The target is an antibiotic biosynthesis monooxygenase from Actinomycetaceae.

Target sequence: MTFVNICALSYPQGAEKMIEERFAHRAEMVDTMEGFRAFKLLRPVEGENRYYVVTEWESEEAFNKYMEWRDTRPDPAKQPQNTGMEITLMNFETVEDTEVAGK

Starting nanobody, numbered sequentially along the chain: QVQLVESGGSLVQPGGSLRLSCAASGRTLSNAIIGWFRQAPGKEREFVAAIYMRTGRTNYADSAKGRFTLSRDNTKNTVYLQMNSLKPDDTAVYYCAAEIRVPGLDDDFIVPYWGQGTQVTVSS

Predicted starting complex, target first:
Amino acid sequence: MTFVNICALSYPQGAEKMIEERFAHRAEMVDTMEGFRAFKLLRPVEGENRYYVVTEWESEEAFNKYMEWRDTRPDPAKQPQNTGMEITLMNFETVEDTEVAGK
Amino acid sequence: QVQLVESGGSLVQPGGSLRLSCAASGRTLSNAIIGWFRQAPGKEREFVAAIYMRTGRTNYADSAKGRFTLSRDNTKNTVYLQMNSLKPDDTAVYYCAAEIRVPGLDDDFIVPYWGQGTQVTVSS
């Protein structure tokens, strides 16, 4: 049973290109973490107006270790830049995971 | 939505103490870095101290080190700044801020939230 974290990003009009370019050039350190399985950036099309940043993990413990590792990085607090964005974090467990046969 | 409410600002004498509180709302605060900034009249806002809500790791500005102590109460989603040995130079509006990190990006792509500020005045 895998663990899925979704970060929903509200964004100001005109920020779409910046968001997508930033994720296209991400450092991919998360890809090296033990228990990491997948990353997706989802652009809203209909029924939702936020970008979804999706990470999938072998377990919640794996995700928590990643987030704790983030706390060990040198990141001295400075005046935060106002991005005009808002964030909602949502956590899930996968209960059904079906492959498409004969792809 | 994250909302931050500061309290505890007051007038105190030099050498005195104050405890500031920042009450935060939001279900994702375990991923947050919550910090204090201050702005004196005519000066730019400056960093004072921050705490990582997941691990309890703290960072202090040089001006705060040894005099100020951060602590947290995760059951109340509240961060406290204990300020001791206060000096007139500590007079400022103190702002609470939260920086919520985006999982999947390991650099400075964060979403900031600010409180309204609380006034601290150190004067005889």
């Amino acid at each position: 049973m895998t663990f899925v974290n979704i970060c929903a990003l509200s964004y100001p009009q005109g920020a779409e290109k910046m968001i997508e370019e930033r994720f296209a050039h991400r450092a991919e350190m998360v890809d090296t973490m033990e228990g990491f399985r997948a990353f997706k950036l989802l652009r809203p099309v209909e029924g939702e107006n936020r970008y979804y940043v999706v990470t999938e993990w072998e377990s919640e413990e794996a995700f928590n270790k990643y987030m704790e590792w983030r706390d060990t990085r040198p990141d001295p607090a400075k005046q935060p830049q106002n991005t005009g964005m808002e964030i909602t974090l949502m956590n899930f467990e996968t209960v059904e995971d079906t492959e498409v046969a004969g792809k | 939505q994250v909302q931050l409410v500061e309290s505890g600002g007051s007038l105190v004498q030099p050498g005195g103490s104050l405890r500031l509180s920042c009450a935060a709302s939001g279900r994702t605060l375990s991923n947050a870095i919550i910090g204090w900034f201050r702005q004196a009249p005519g000066k730019e806002r400056e960093f004072v101290a921050a705490i990582y809500m997941r691990t309890g790791r703290t960072n202090y500005a040089d001006s705060a080190k040894g005099r100020f102590t951060l602590s947290r109460d995760n059951t109340k989603n509240t961060v406290y700044l204990q300020m001791n040995s206060l000096k007139p130079d500590d007079t400022a509006v103190y702002y609470c801020a939260a920086e919520i990190r985006v999982p999947g990006l390991d650099d400075d792509f964060i979403v900031p939230y600010w409180g309204q500020g609380t006034q601290v005045t150190v004067s005889s």

The structures here are computed, not measured, so read every effect on binding as a prediction.

## Step 1: Asn31Asp

The starting nanobody is our first reference, the design to beat. Its Asn31, in CDR1, rests against the target's Met67 and Leu89, and we substitute aspartate. Honestly, the Asn31Asp mutant looks like a step backward in the prediction.

Asp31 keeps Leu89 but loses Met67, and the binder's Thr28 comes off Leu89. A charge probably sits poorly against these greasy side chains.

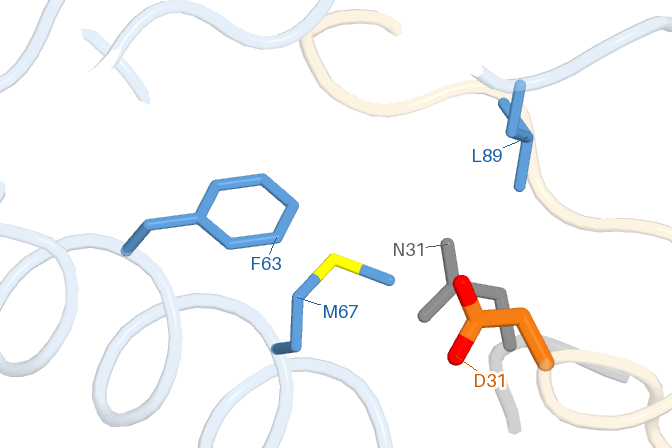
Asn31Asp near Phe63, Met67 and Leu89, with the old side chain in gray, the new one in orange and target residues in blue. Each close-up shows one of several predicted models, with close polar atoms joined by dashes; the text follows the consensus of the predictions, so the two can differ.

## Step 2: Glu99Leu

Glu99, in the binder's CDR3, lies against the target's Pro80. For Glu99Leu, the computed verdict is stabilizing for binding, and it becomes the reference.

Leu99 has no consistent target contact here, but farther along the loop, Pro103 trades the target's Leu89 for Asn5, and Leu105 reaches the target's Phe39 and Val53. The benefit may be indirect, with the loop settling differently.

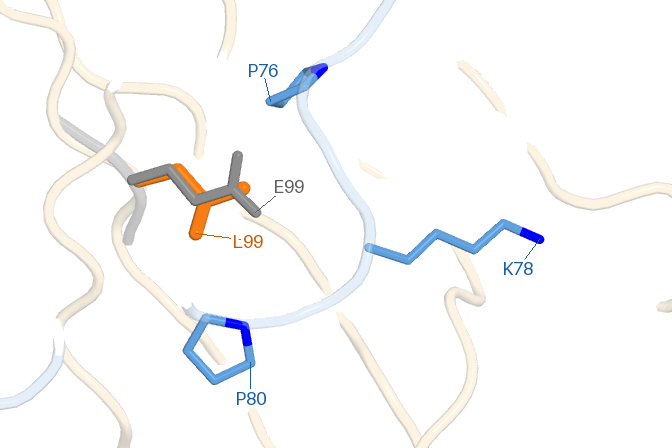
Glu99Leu with the target's Pro76, Lys78 and Pro80.

## Step 3: Ile110Asn

The binder's Ile110, also in CDR3, touches the target's Pro76 and hydrogen-bonds to Asn82 through its own backbone. The Ile110Asn variant's predicted affinity is maintained, and the reference stands.

Asn110 keeps that bond and exchanges the Pro76 contact for a hydrogen bond to the backbone of the target's Gln81. It seems an even trade.

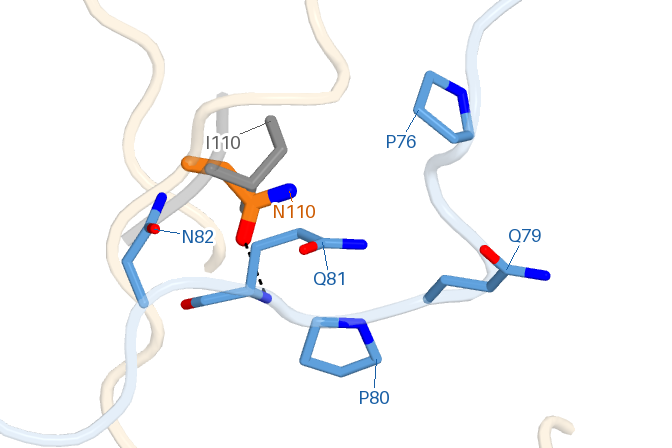
Ile110Asn beside the target's Pro76, Gln81 and Asn82.

## Step 4: Asn31Arg

Back in CDR1, Asn31 now touches just the target's Met67, and we try arginine. Honestly, the modelled Asn31Arg mutant looks like a setback.

Arg31 forms a salt bridge with the target's Glu60 and a hydrogen bond to Asn64. But the pose shifts, and in CDR2, Tyr52, Arg54 and Thr55 each lose a contact. The new polar bonds probably fail to repay that disruption.

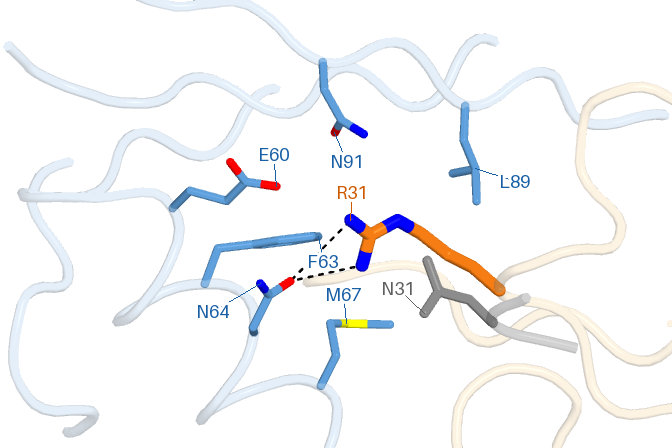
Asn31Arg with the target's Glu60, Asn64 and Met67.

## Step 5: Phe109Ser

The binder's Phe109, in CDR3, nestles among the target's Leu9, Arg22, Phe23 and Met85. With Phe109Ser, the predicted verdict is destabilizing for binding.

Ser109 offers only a hydrogen bond to Arg22. A small hydroxyl likely cannot replace an aromatic ring that covers so much nonpolar surface.

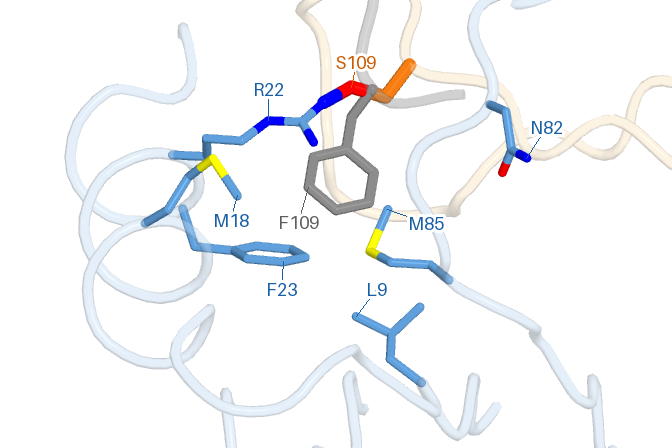
Phe109Ser among the target's Leu9, Arg22, Phe23 and Met85.

## Step 6: Arg54Ser

In CDR2, Arg54 hydrogen-bonds to the target's Asn64 and lies along Met67. The Arg54Ser variant's computed affinity decreases.

Ser54 finds a hydrogen bond to the target's Asp71 but gives up both old partners. Arginine's length probably matters, supplying a polar tip and a carbon stem that can lean on methionine.

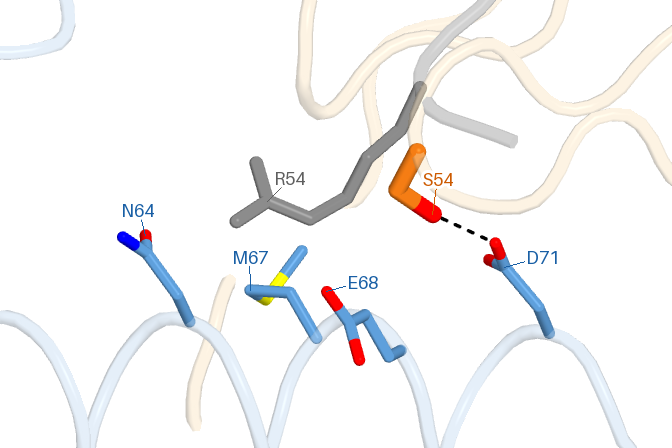
Arg54Ser with the target's Asn64, Met67 and Asp71.

## Step 7: Val102Thr

Val102, in CDR3, sits against the target's strand residues Cys7 and Val53, while its backbone hydrogen-bonds to Arg70. Honestly, the Val102Thr mutant looks like a big step backward in the model.

Thr102 keeps Cys7 and the backbone bond but loses Val53, and the binder's Leu105 leaves the target's Phe39 and Val53. Threonine is nearly valine's shape, so the likely problem is putting a hydroxyl into a nonpolar pocket.

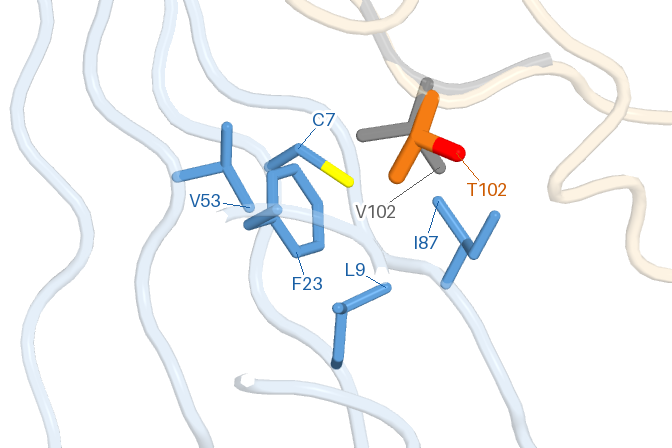
Val102Thr near the target's Cys7, Phe23 and Val53.

## Step 8: Gly104Ser

The binder's Gly104 makes a backbone hydrogen bond to the target's Tyr66. For Gly104Ser, the modelled effect on binding is destabilizing.

Ser104 touches the target's Phe39, while Leu105 loses both Phe39 and Val53, and the Tyr66 bond passes to the binder's Pro103. Even a small side chain seems to rearrange this stretch, which may need glycine's flexibility or lack of bulk.

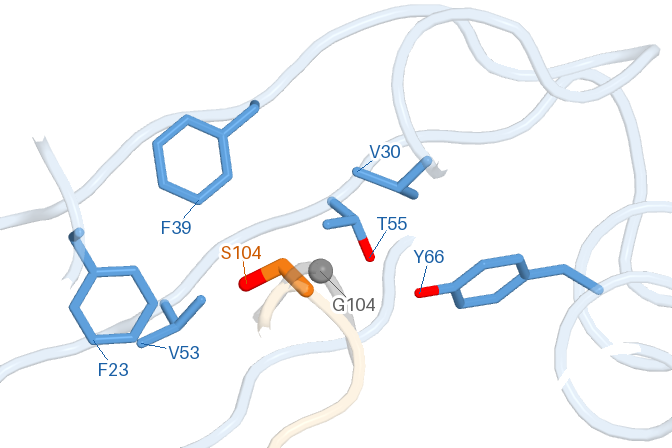
Gly104Ser with the target's Phe39, Val53 and Tyr66.

## Step 9: Tyr52Arg

Tyr52, in CDR2, leans on the target's Asp71 and hydrogen-bonds to Asp75. The Tyr52Arg variant's affinity is predicted to fall.

Arg52 still touches Asp71 and bonds to the target backbone at Asp71, Arg73 and Pro74. However, it forms no salt bridge, and both its own bond to Asp75 and that of the binder's Asn59 disappear. Tyrosine may simply organize this patch better.

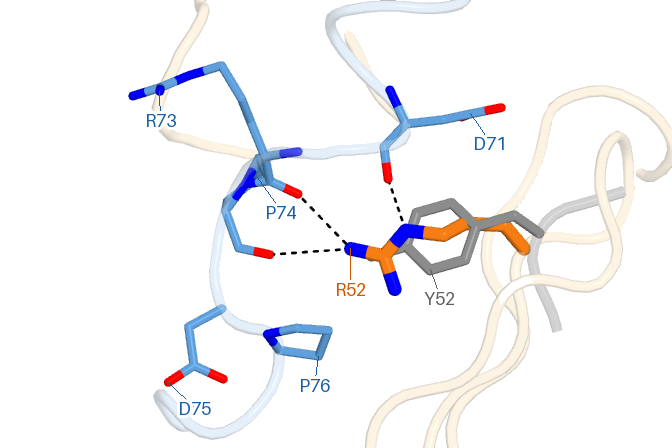
Tyr52Arg along the target's Asp71, Arg73, Pro74 and Asp75.

## Step 10: Val102Glu

We return to the binder's Val102, with its contacts to the target's Cys7 and Val53 and its backbone bond to Arg70. Honestly, the Val102Glu mutant looks like a major predicted loss.

The complex cannot be modelled with confidence, so there are no new contacts to read. Burying a charge is costly, and the result fits the threonine case: this pocket appears to reject polar groups.

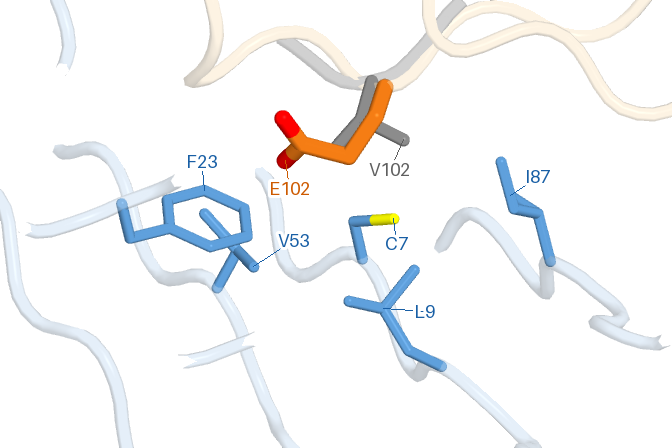
Val102Glu with the target's Cys7, Phe23 and Val53.

## Step 11: Arg101Lys

Next door, the binder's Arg101 forms a salt bridge with the target's Asp71. The computed verdict on Arg101Lys is that it destabilizes binding.

Lys101 rests against the target's Arg70 with no salt bridge, and the binder's Thr55 also lets go of Asp71. Charge alone is apparently insufficient, and arginine's longer reach and broad tip may be what hold this cluster together.

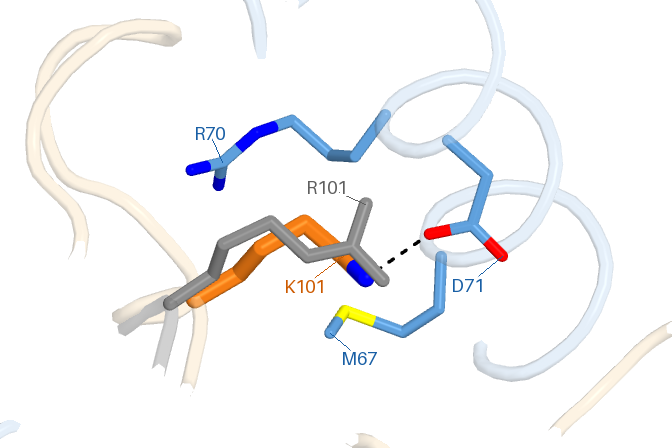
Arg101Lys beside the target's Arg70 and Asp71.

## Step 12: Leu105Met

Leu105, in CDR3, touches the target's Phe23, Phe39 and Val53, with a backbone hydrogen bond to Arg70. The Leu105Met variant's predicted affinity increases, making it the new reference.

Met105 keeps all of these and adds the target's Arg22, although the binder's Phe109 comes off Phe23. Methionine is longer and more flexible while still nonpolar, so it probably fills this aromatic-lined space better.

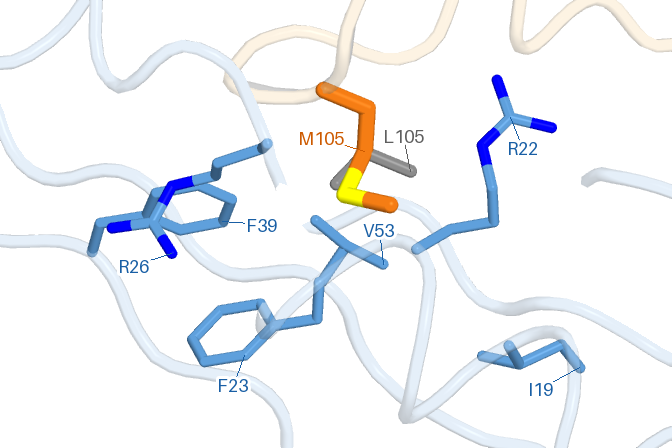
Leu105Met among the target's Arg22, Phe23, Phe39 and Val53.

## Step 13: Asn31Leu

The binder's Asn31 still lies against the target's Met67, and this time the substitution is leucine. Honestly, the Asn31Leu mutant looks like an improvement in the prediction, and it takes over as the reference.

Leu31 touches both Met67 and Leu89, and the binder's Thr28 gains the target's Ile87. Since aspartate and arginine both fared worse, this patch most likely prefers an uncharged, hydrophobic partner.

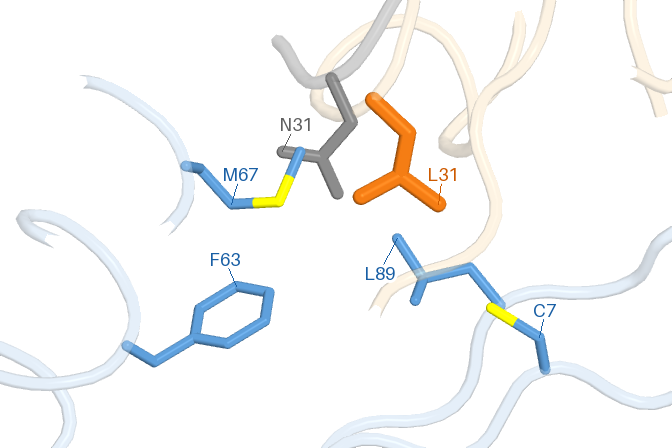
Asn31Leu with the target's Phe63, Met67 and Leu89.

## Step 14: Tyr113Val

At the end of CDR3, Tyr113 lies across the target's Glu86 and Ile87, hydrogen-bonding to Glu86 and to the backbone of Ile87. For Tyr113Val, the predicted verdict is weaker binding.

Val113 only grazes Ile87, and across the interface the binder's Arg54 loses the target's Asn64 and Met67. Valine lacks tyrosine's reach and hydroxyl, which probably anchor the binder to this strand.

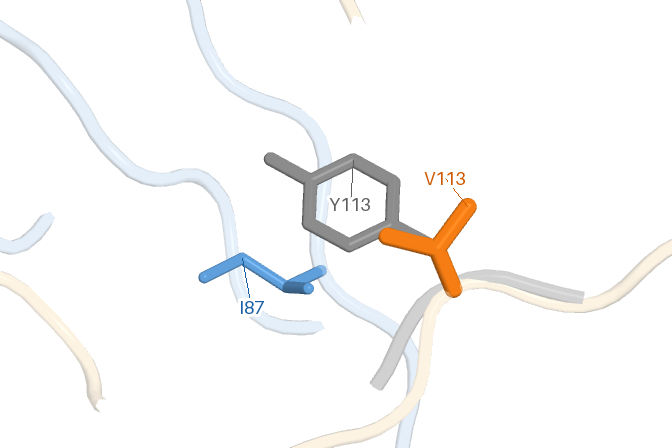
Tyr113Val near the target's Ile87, with the old binder superimposed on the new pose.

## Step 15: Met105Arg

The binder's Met105 contacts the target's Arg22, Phe23, Phe39 and Val53, and its backbone bonds to Arg70. The Met105Arg variant's modelled affinity drops.

Arg105 makes a salt bridge with the target's Asp31, but of the old partners only Phe39 remains. The charged tip seems to draw the side chain away from the hydrophobic space that leucine and methionine both occupy.

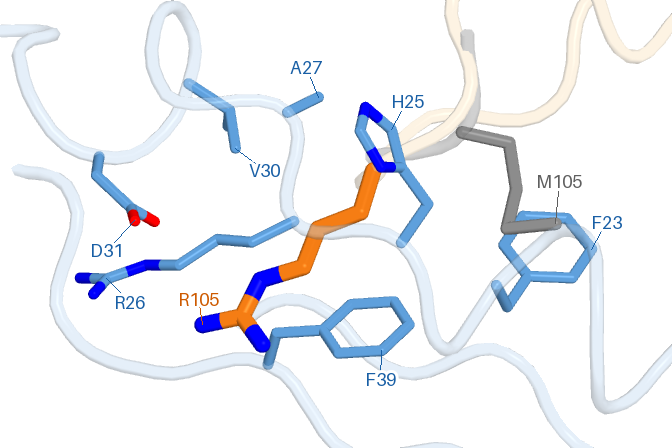
Met105Arg with the target's Phe23, Asp31 and Phe39.

## Step 16: Leu99Ile

In the current reference, the binder's Leu99 touches the target's Pro80. Honestly, the Leu99Ile mutant looks like a step down in computed binding.

Ile99 touches Pro80 too, so the contacts don't explain the difference. Branching closer to the backbone might suit the loop less well, but that is a guess.

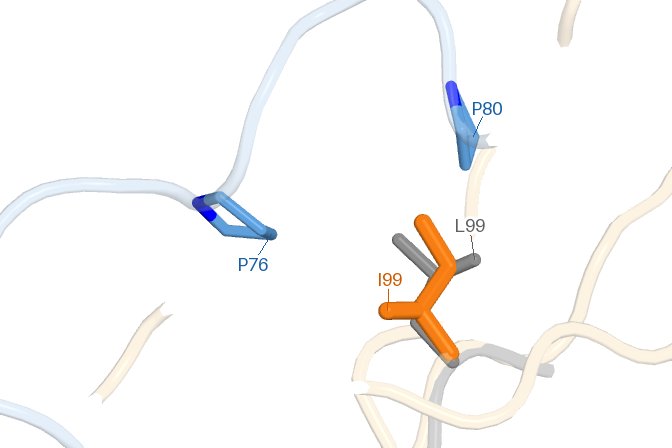
Leu99Ile beside the target's Pro76 and Pro80.

## What this target wants

The best design carries Glu99Leu, Leu105Met and Asn31Leu. It is predicted to bind far better than the starting nanobody, with a confidently modelled interface.

Final sequence: QVQLVESGGSLVQPGGSLRLSCAASGRTLSLAIIGWFRQAPGKEREFVAAIYMRTGRTNYADSAKGRFTLSRDNTKNTVYLQMNSLKPDDTAVYYCAALIRVPGMDDDFIVPYWGQGTQVTVSS

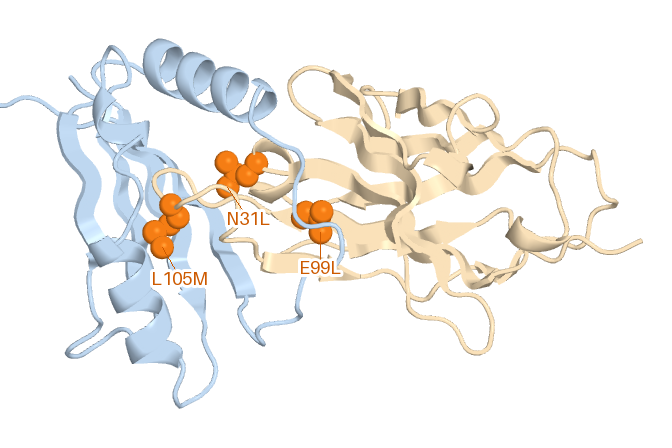
The final complex, with the target in pale blue, the binder in pale orange and side chains that differ from the start as orange spheres.

The predictions favor a hydrophobic CDR3 core. Val102 sits against the target's Cys7 and Val53 and is the most sensitive position tested. Flexible Met105 lies against the target's Phe23 and Phe39, and aromatic Phe109 covers its Leu9 and Met85. The loop does better with glycine than serine at 104, and with leucine than glutamate or isoleucine at 99. In CDR1, leucine at 31 suits the target's Met67 and Leu89.

Around that core, the models favor long or aromatic side chains with polar tips: Arg101 for the target's Asp71, Tyr52 for Asp75, Arg54 for Asn64, and Tyr113 for Glu86 and Ile87. Binder position 110 accepts either isoleucine or asparagine.

The predictions argue against polar groups at binder position 102, charges at 31 or 105, and shorter side chains at 54, 101, 109 or 113. A new salt bridge or hydrogen bond is unlikely to help here if it costs established nonpolar contacts.